# Designing a nanobody against an anti-sigma factor antagonist

The target, an anti-sigma factor antagonist from Polymorphospora rubra: MTFSTFNDLASLDALTLTWVTVGDGRVVLSVTGEVDIATSGELDRTLANVLHRPSVHRIEVDLAGLRFLDASGILALLRGSDRARRRGCQLLLTNVTPGVRRVLQITGASSVLGLGDGR

The starting nanobody (both chains are numbered sequentially): QVQLVESGGGSVQAGGSLRLSCVASGDTYSIAGLGWFRQAPGKEREGVAALRTSSGSTYYADSVKGRFTVSLDNAKNTVYLQMNSLKPEDTALYYCAAQDFVFGSLFDVTFVDYWGQGTQVTVSA

Here is the predicted structure of the unmutated complex.
Amino acid sequence: MTFSTFNDLASLDALTLTWVTVGDGRVVLSVTGEVDIATSGELDRTLANVLHRPSVHRIEVDLAGLRFLDASGILALLRGSDRARRRGCQLLLTNVTPGVRRVLQITGASSVLGLGDGR
Amino acid sequence: QVQLVESGGGSVQAGGSLRLSCVASGDTYSIAGLGWFRQAPGKEREGVAALRTSSGSTYYADSVKGRFTVSLDNAKNTVYLQMNSLKPEDTALYYCAAQDFVFGSLFDVTFVDYWGQGTQVTVSA
Repeated sequence: MTFSTFNDLASLDALTLTWVTVGDGRVVLSVTGEVDIATSGELDRTLANVLHRPSVHRIEVDLAGLRFLDASGILALLRGSDRARRRGCQLLLTNVTPGVRRVLQITGASSVLGLGDGR
Repeated sequence: QVQLVESGGGSVQAGGSLRLSCVASGDTYSIAGLGWFRQAPGKEREGVAALRTSSGSTYYADSVKGRFTVSLDNAKNTVYLQMNSLKPEDTALYYCAAQDFVFGSLFDVTFVDYWGQGTQVTVSA
């Protein structure tokens, strides 16, 4: 049995973040898996790192693969949004499922993240 | 859409074991939480055991910890509940449940997107 190595498969970990520059200062950050207290720091650091790049003025955070969110994950997104605003950078959420949208609305984060009116 | 079909329920004496199965079909790749709830006569439906499909993290009600094990066979789209050391208090209708997205708790019935029909477990003294 090869069970002993299944925990070594980082691609099966709780959170996978990938990002690409798609031209003209635009970045697509794909969020796959679970954002909770154990993983939200990685999301926070990734957003900060991308926003620190001087050429970036638009980040599209693709939530198609997001499967779990808690308060720590919402906070990481809000911090990222605040960082973007301070730098004159647009942060957009894309592929927001009905469940994720409902949660952001219930927690009061949707207007800050641009979901209630422009998404 | 996702359909959930339970099997494996039945009658057993206290101390016995049963294994419940739930086969998921349809758009199952979107499922983020899978697990089991139960409802005893005169009681509210309660979470029993569940897992988050991306991490494999498992969660159990205090009343079943150490006795029940939830597991997932991704190849068969089947979630199992192994129930050992059964007690009369475990008598209930057991429901398979699935969530497209999990916020916080796996045991909040208001976030369950899909339910099975239920399978009866009866534990006699």

All structures and binding outcomes here are computed predictions, not measurements.

## The binder's CDR loops

Round 1. What is the expected affinity change for F101->L?

Result: A decrease. This swaps an aromatic CDR3 side chain for a smaller aliphatic one. Neither the starting design nor the variant docks convincingly, so contacts cannot explain the difference.

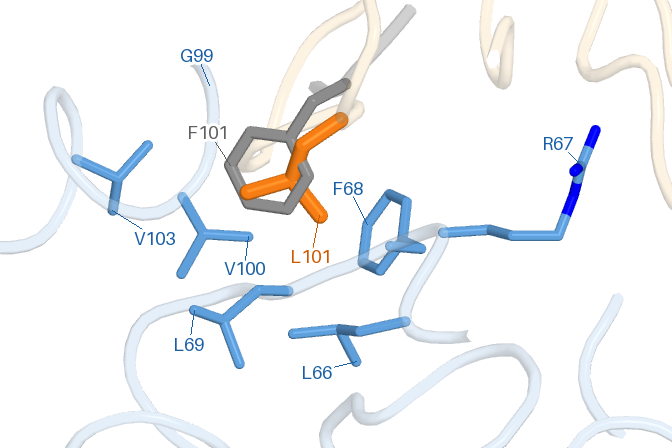
F101->L near target L66–L69, G99, V100 and V103, with the old side chain gray, the new one orange and target residues blue. Only one of the repeated predictions is pictured each time, with dashes for its possible hydrogen bonds; only those that persist from model to model count as bonds in the text.

Round 2. Does S54->R + F101->L + V102->L + F111->K reduce the binder's hold on the target?

Result: Yes, the predicted hold is reduced. CDR2 and CDR3 each gain a positive charge, and two hydrophobic CDR3 residues become leucine. Docking remains uncertain, and no single mutation can be blamed.

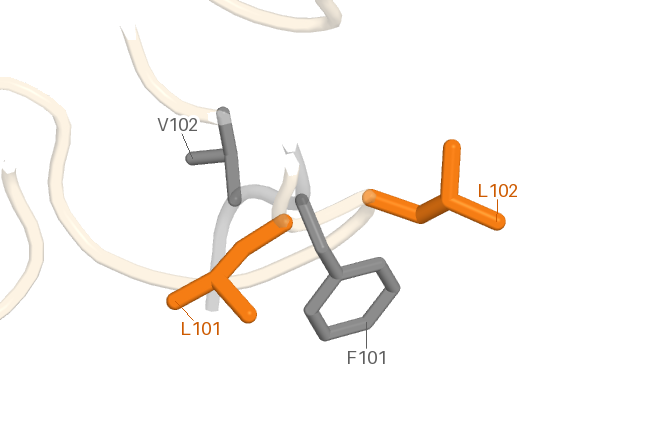
F101->L and V102->L, with the old binder laid onto the new pose and no target residue close enough to draw.

Round 3. Is Y29->Q + A32->S + F103->R + G104->Q better, worse or the same as the current lead?

Result: Worse, as modelled. CDR1 and CDR3 both become more polar, and there is still no reliable interface to interpret.

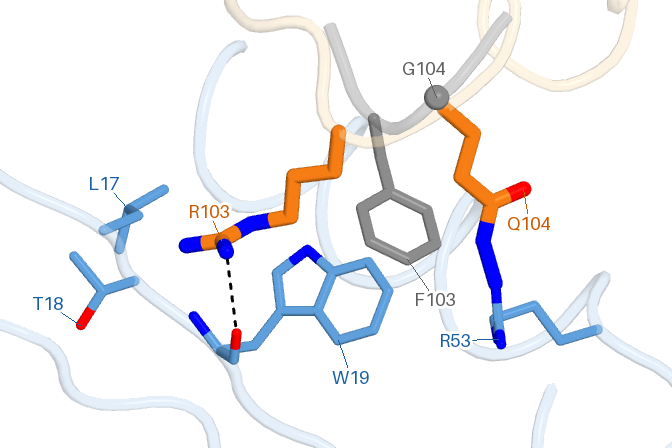
F103->R and G104->Q near target L17, T18, W19 and R53, with the old binder laid onto the new pose.

Round 4. What affinity change is expected from R52->P?

Result: A decrease. Proline removes a positive charge from CDR2 and constrains its backbone, but without a settled binding position the cause is unclear.

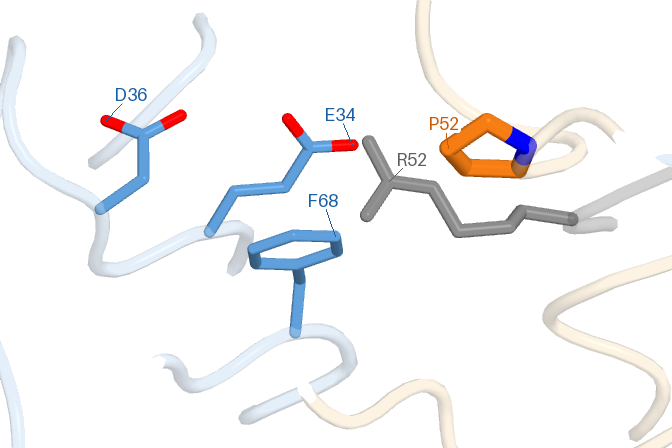
R52->P near target E34, D36 and F68.

Round 5. Does R52->S loosen the binder's grip?

Result: Yes, the computed grip is weaker, and docking stays unresolved. Serine lacks proline's rigidity yet also falls short, suggesting that arginine itself contributes something.

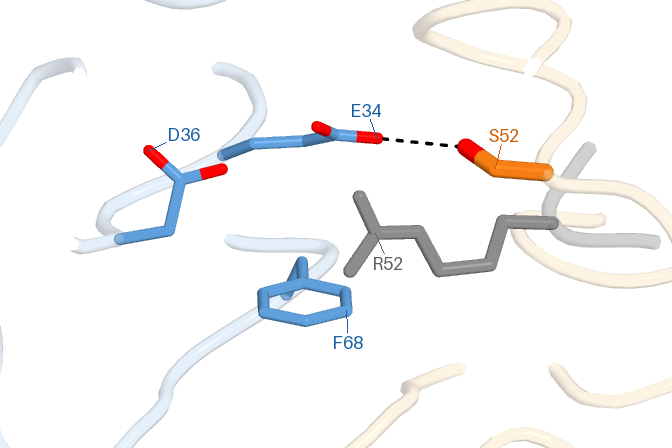
R52->S near target E34, D36 and F68.

## CDR3 and the surrounding surface

Round 6. How does F103->W compare with the current lead?

Result: It is predicted to bind far better and becomes the current lead. A well-defined complex appears, with binder W103 resting against target loop residues L69 and D70 and helical residues I74, V103 and T107. Tryptophan's larger ring probably covers this mostly hydrophobic patch more fully than phenylalanine can.

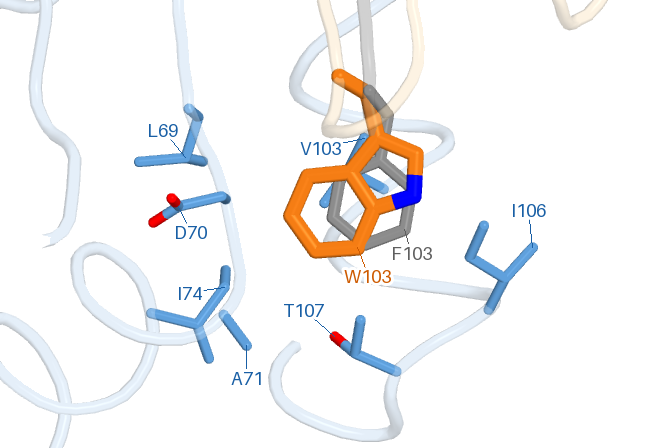
F103->W among target L69, D70, A71, I74, V103, I106 and T107.

Round 7. What is the expected affinity change for S30->T + I31->Y + A32->G + F101->K?

Result: A large decrease, and the defined complex is lost. In the current lead, CDR1 residues S30 and I31 form backbone hydrogen bonds to target R67, while I31 touches target F6 and A32 touches target R67. Binder F101 nestles among target L66–L69, G99, V100 and V103. Putting a charge in that largely nonpolar site is a plausible cause, though the CDR1 mutations may contribute.

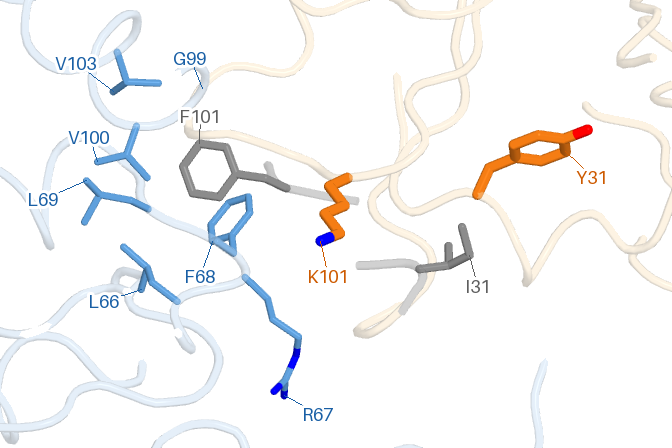
F101->K and I31->Y, shown with target L66–L69, G99, V100 and V103.

Round 8. Does Y59->F + W103->R + G104->K + F111->Q reduce the hold?

Result: Yes, the predicted hold drops sharply and docking becomes unreliable. In CDR2, Y59 only grazes target F68, but the CDR3 residues do more. W103 covers its hydrophobic patch, G104 hydrogen-bonds backbone to backbone with target L69, and F111 lies against target G99, R102 and V103. Making all three polar or charged probably undermines the interface, though their effects cannot be separated.

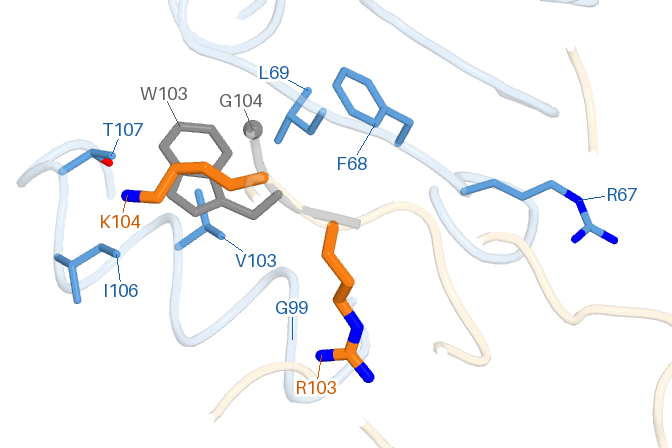
W103->R and G104->K near target R67–L69, V103 and T107, with the variant laid onto the earlier design's pose.

Round 9. Is L106->G better, worse or the same for binding?

Result: Far better in the prediction, so it joins W103 in the current lead. Neither residue at this CDR3 position touches the target consistently, and binder Y29 even loses a backbone hydrogen bond to target R67. Contacts do not explain the gain; glycine may let the loop adopt a more suitable shape.

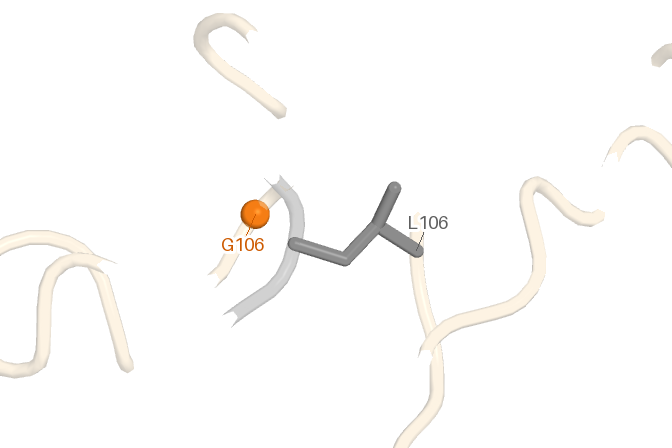
L106->G, with no target residue close enough to draw.

## CDR2 and CDR3 side chains at the interface

Round 10. What affinity change is expected from R52->V?

Result: A decrease. Binder R52 forms salt bridges with target E34 and D36 and leans against E34 and F68. Valine keeps only the F68 contact. Nearby, binder S54 trades its packing against target E34 for a hydrogen bond, and binder S55 loses a backbone hydrogen bond to that residue. The missing charge pairing is the likely cost, consistent with the proline and serine results.

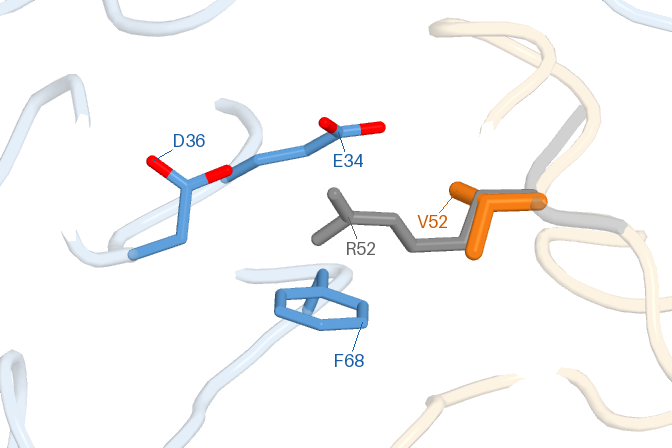
R52->V beside target E34, D36 and F68.

Round 11. Does W103->E weaken the binder's hold?

Result: Yes, the modelled hold is much weaker, with no dependable binding position left. Glutamate removes the ring that spans target L69, I74, V103 and T107. It would also bring a negative charge to a hydrophobic patch bordered by acidic target D70, probably a poor match on both grounds.

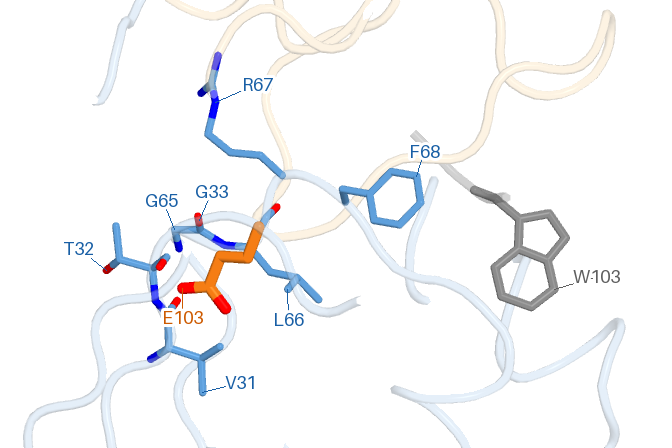
W103->E near target V31–G33 and G65–F68, with the variant laid onto the earlier design's pose.

Round 12. Is F111->N better, worse or the same as the current lead?

Result: Far worse, as computed, and the binder no longer docks convincingly. Its F111 sits against helical target residues G99, R102, V103 and I106. Small, polar asparagine presumably cannot supply the nonpolar cover this surface favors.

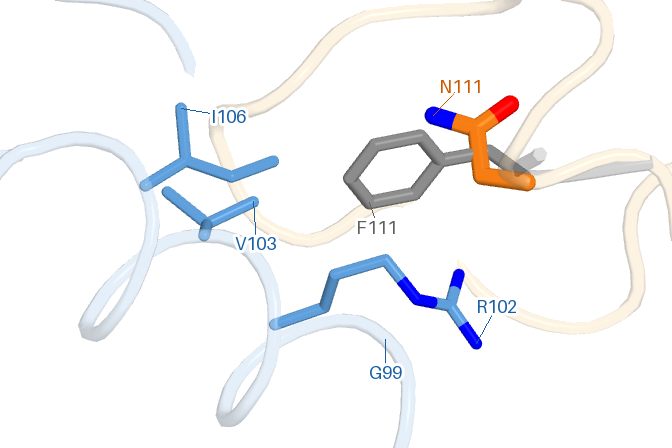
F111->N near target G99, R102, V103 and I106, with the variant laid onto the earlier design's pose.

Round 13. What is the expected affinity change for W103->F?

Result: A decrease. With binder G106 present, the original phenylalanine does support a defined complex. However, it reaches only target D70 and V103, giving up L69, I74 and T107. Ring size therefore seems to matter as well as hydrophobicity.

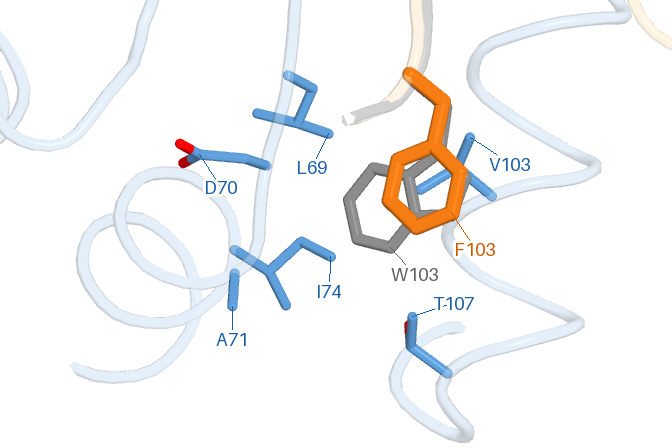
W103->F among target L69, D70, A71, I74, V103 and T107.

## CDR1 and the edges of the interface

Round 14. Does T28->R reduce the hold?

Result: No, the predicted hold is about the same, and the current lead keeps T28. Arginine preserves this CDR1 position's contact with target F6 but loses the hydrogen bond to the backbone of target T5. Binder N77 also loses touch with target F6. These contacts near the target's N-terminus appear to matter little.

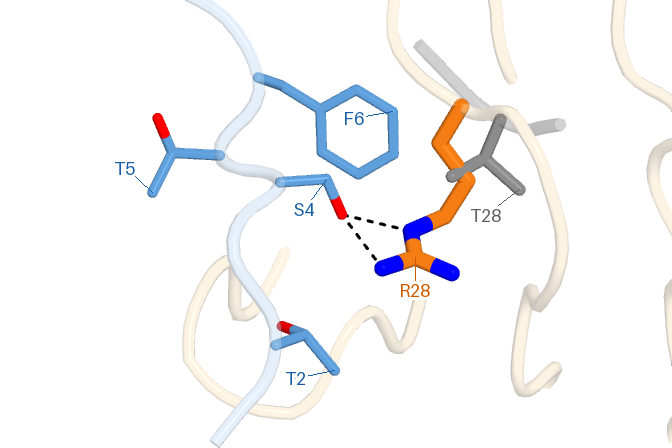
T28->R beside target T2, S4, T5 and F6.

Round 15. How does Y29->S + S54->G + D108->E + F111->L compare with the current lead?

Result: It is predicted to bind better, and all four mutations carry forward. In CDR1, Y29 rests on target N7, whereas serine just brushes target R67. In CDR2, glycine gives up S54's hydrogen bond to target R67 and most of its contact with target E34. CDR3 position 108 makes no lasting contact either way. Binder L111 stays against target G99 and R102 but no longer reaches V103 or I106.

These thinner contacts do not explain the gain, and no one mutation can take the credit. Leucine is at least tolerated at 111 in this combination, perhaps because, unlike asparagine, it is hydrophobic.

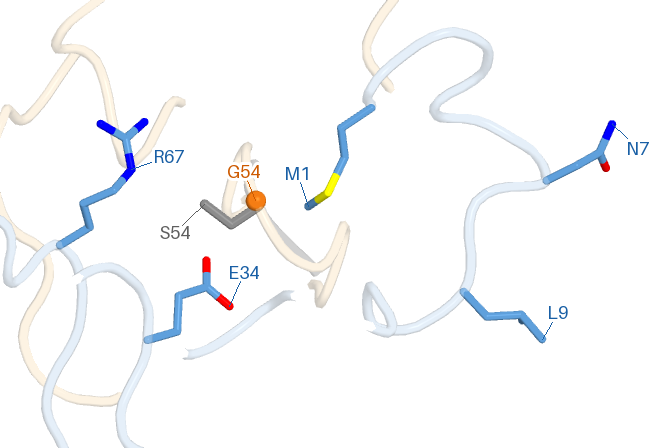
S54->G, shown with target M1, N7, L9, E34 and R67.

## Around the target's L66–L69 loop

Round 16. What affinity change is expected from R52->F?

Result: A large decrease, with docking no longer reliable. A ring could in principle lie against target F68, as binder R52 does, but it cannot form the salt bridges to target E34 and D36. Every replacement tried here lacks the positive charge, and phenylalanine's rigid bulk may add a further penalty.

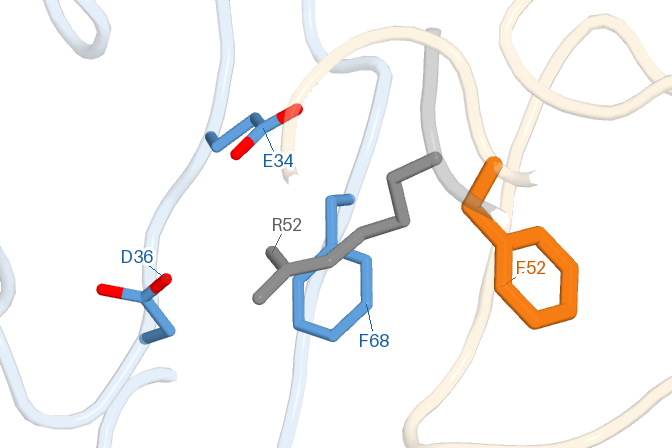
R52->F near target E34, D36 and F68.

Round 17. Does F101->M loosen the binder's grip?

Result: Yes, the computed grip is weaker. Methionine keeps contact with target R67, F68, G99 and V100 but loses L66, L69 and V103. A flexible chain seems to fill this site less completely than a flat ring, which may also bear on leucine's earlier result.

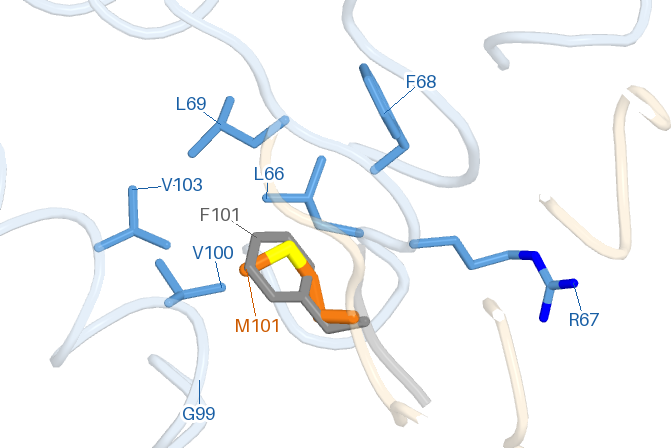
F101->M among target L66–L69, G99, V100 and V103.

## What this target wants from a binder

The best design overall comes from round 15 and carries Y29->S + S54->G + F103->W + L106->G + D108->E + F111->L. It has a confidently modelled interface and is predicted to bind far better than the starting nanobody.

Its sequence: QVQLVESGGGSVQAGGSLRLSCVASGDTSSIAGLGWFRQAPGKEREGVAALRTGSGSTYYADSVKGRFTVSLDNAKNTVYLQMNSLKPEDTALYYCAAQDFVWGSGFEVTLVDYWGQGTQVTVSA

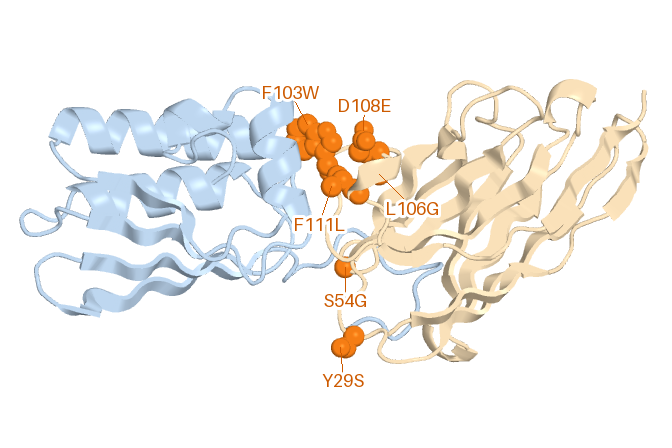
The final complex, with the target pale blue, the binder pale orange and side chains that differ from the start as orange spheres.

The predictions favor two aromatic anchors in CDR3: phenylalanine at binder 101, between the target's L66–L69 loop and the helix bearing G99, V100 and V103, and tryptophan at binder 103, reaching target L69, I74 and T107. Binder V102 and G104 secure this stretch through backbone hydrogen bonds, V102 with target R67 and L69, and G104 with L69. The predictions also favor glycine over leucine at binder 106 and a hydrophobic residue at 111, against target G99 and R102.

In CDR2, they favor arginine at 52, paired with target E34 and D36. Binder S55 adds hydrogen bonds to target E34, while binder I31, A32 and T53 engage target R67, though none of these four is tested alone.

The changes to avoid, by these predictions, are removing the charge at binder 52, shrinking or replacing the rings at 101 and 103, and putting polar or charged side chains at 101, 103 or 111.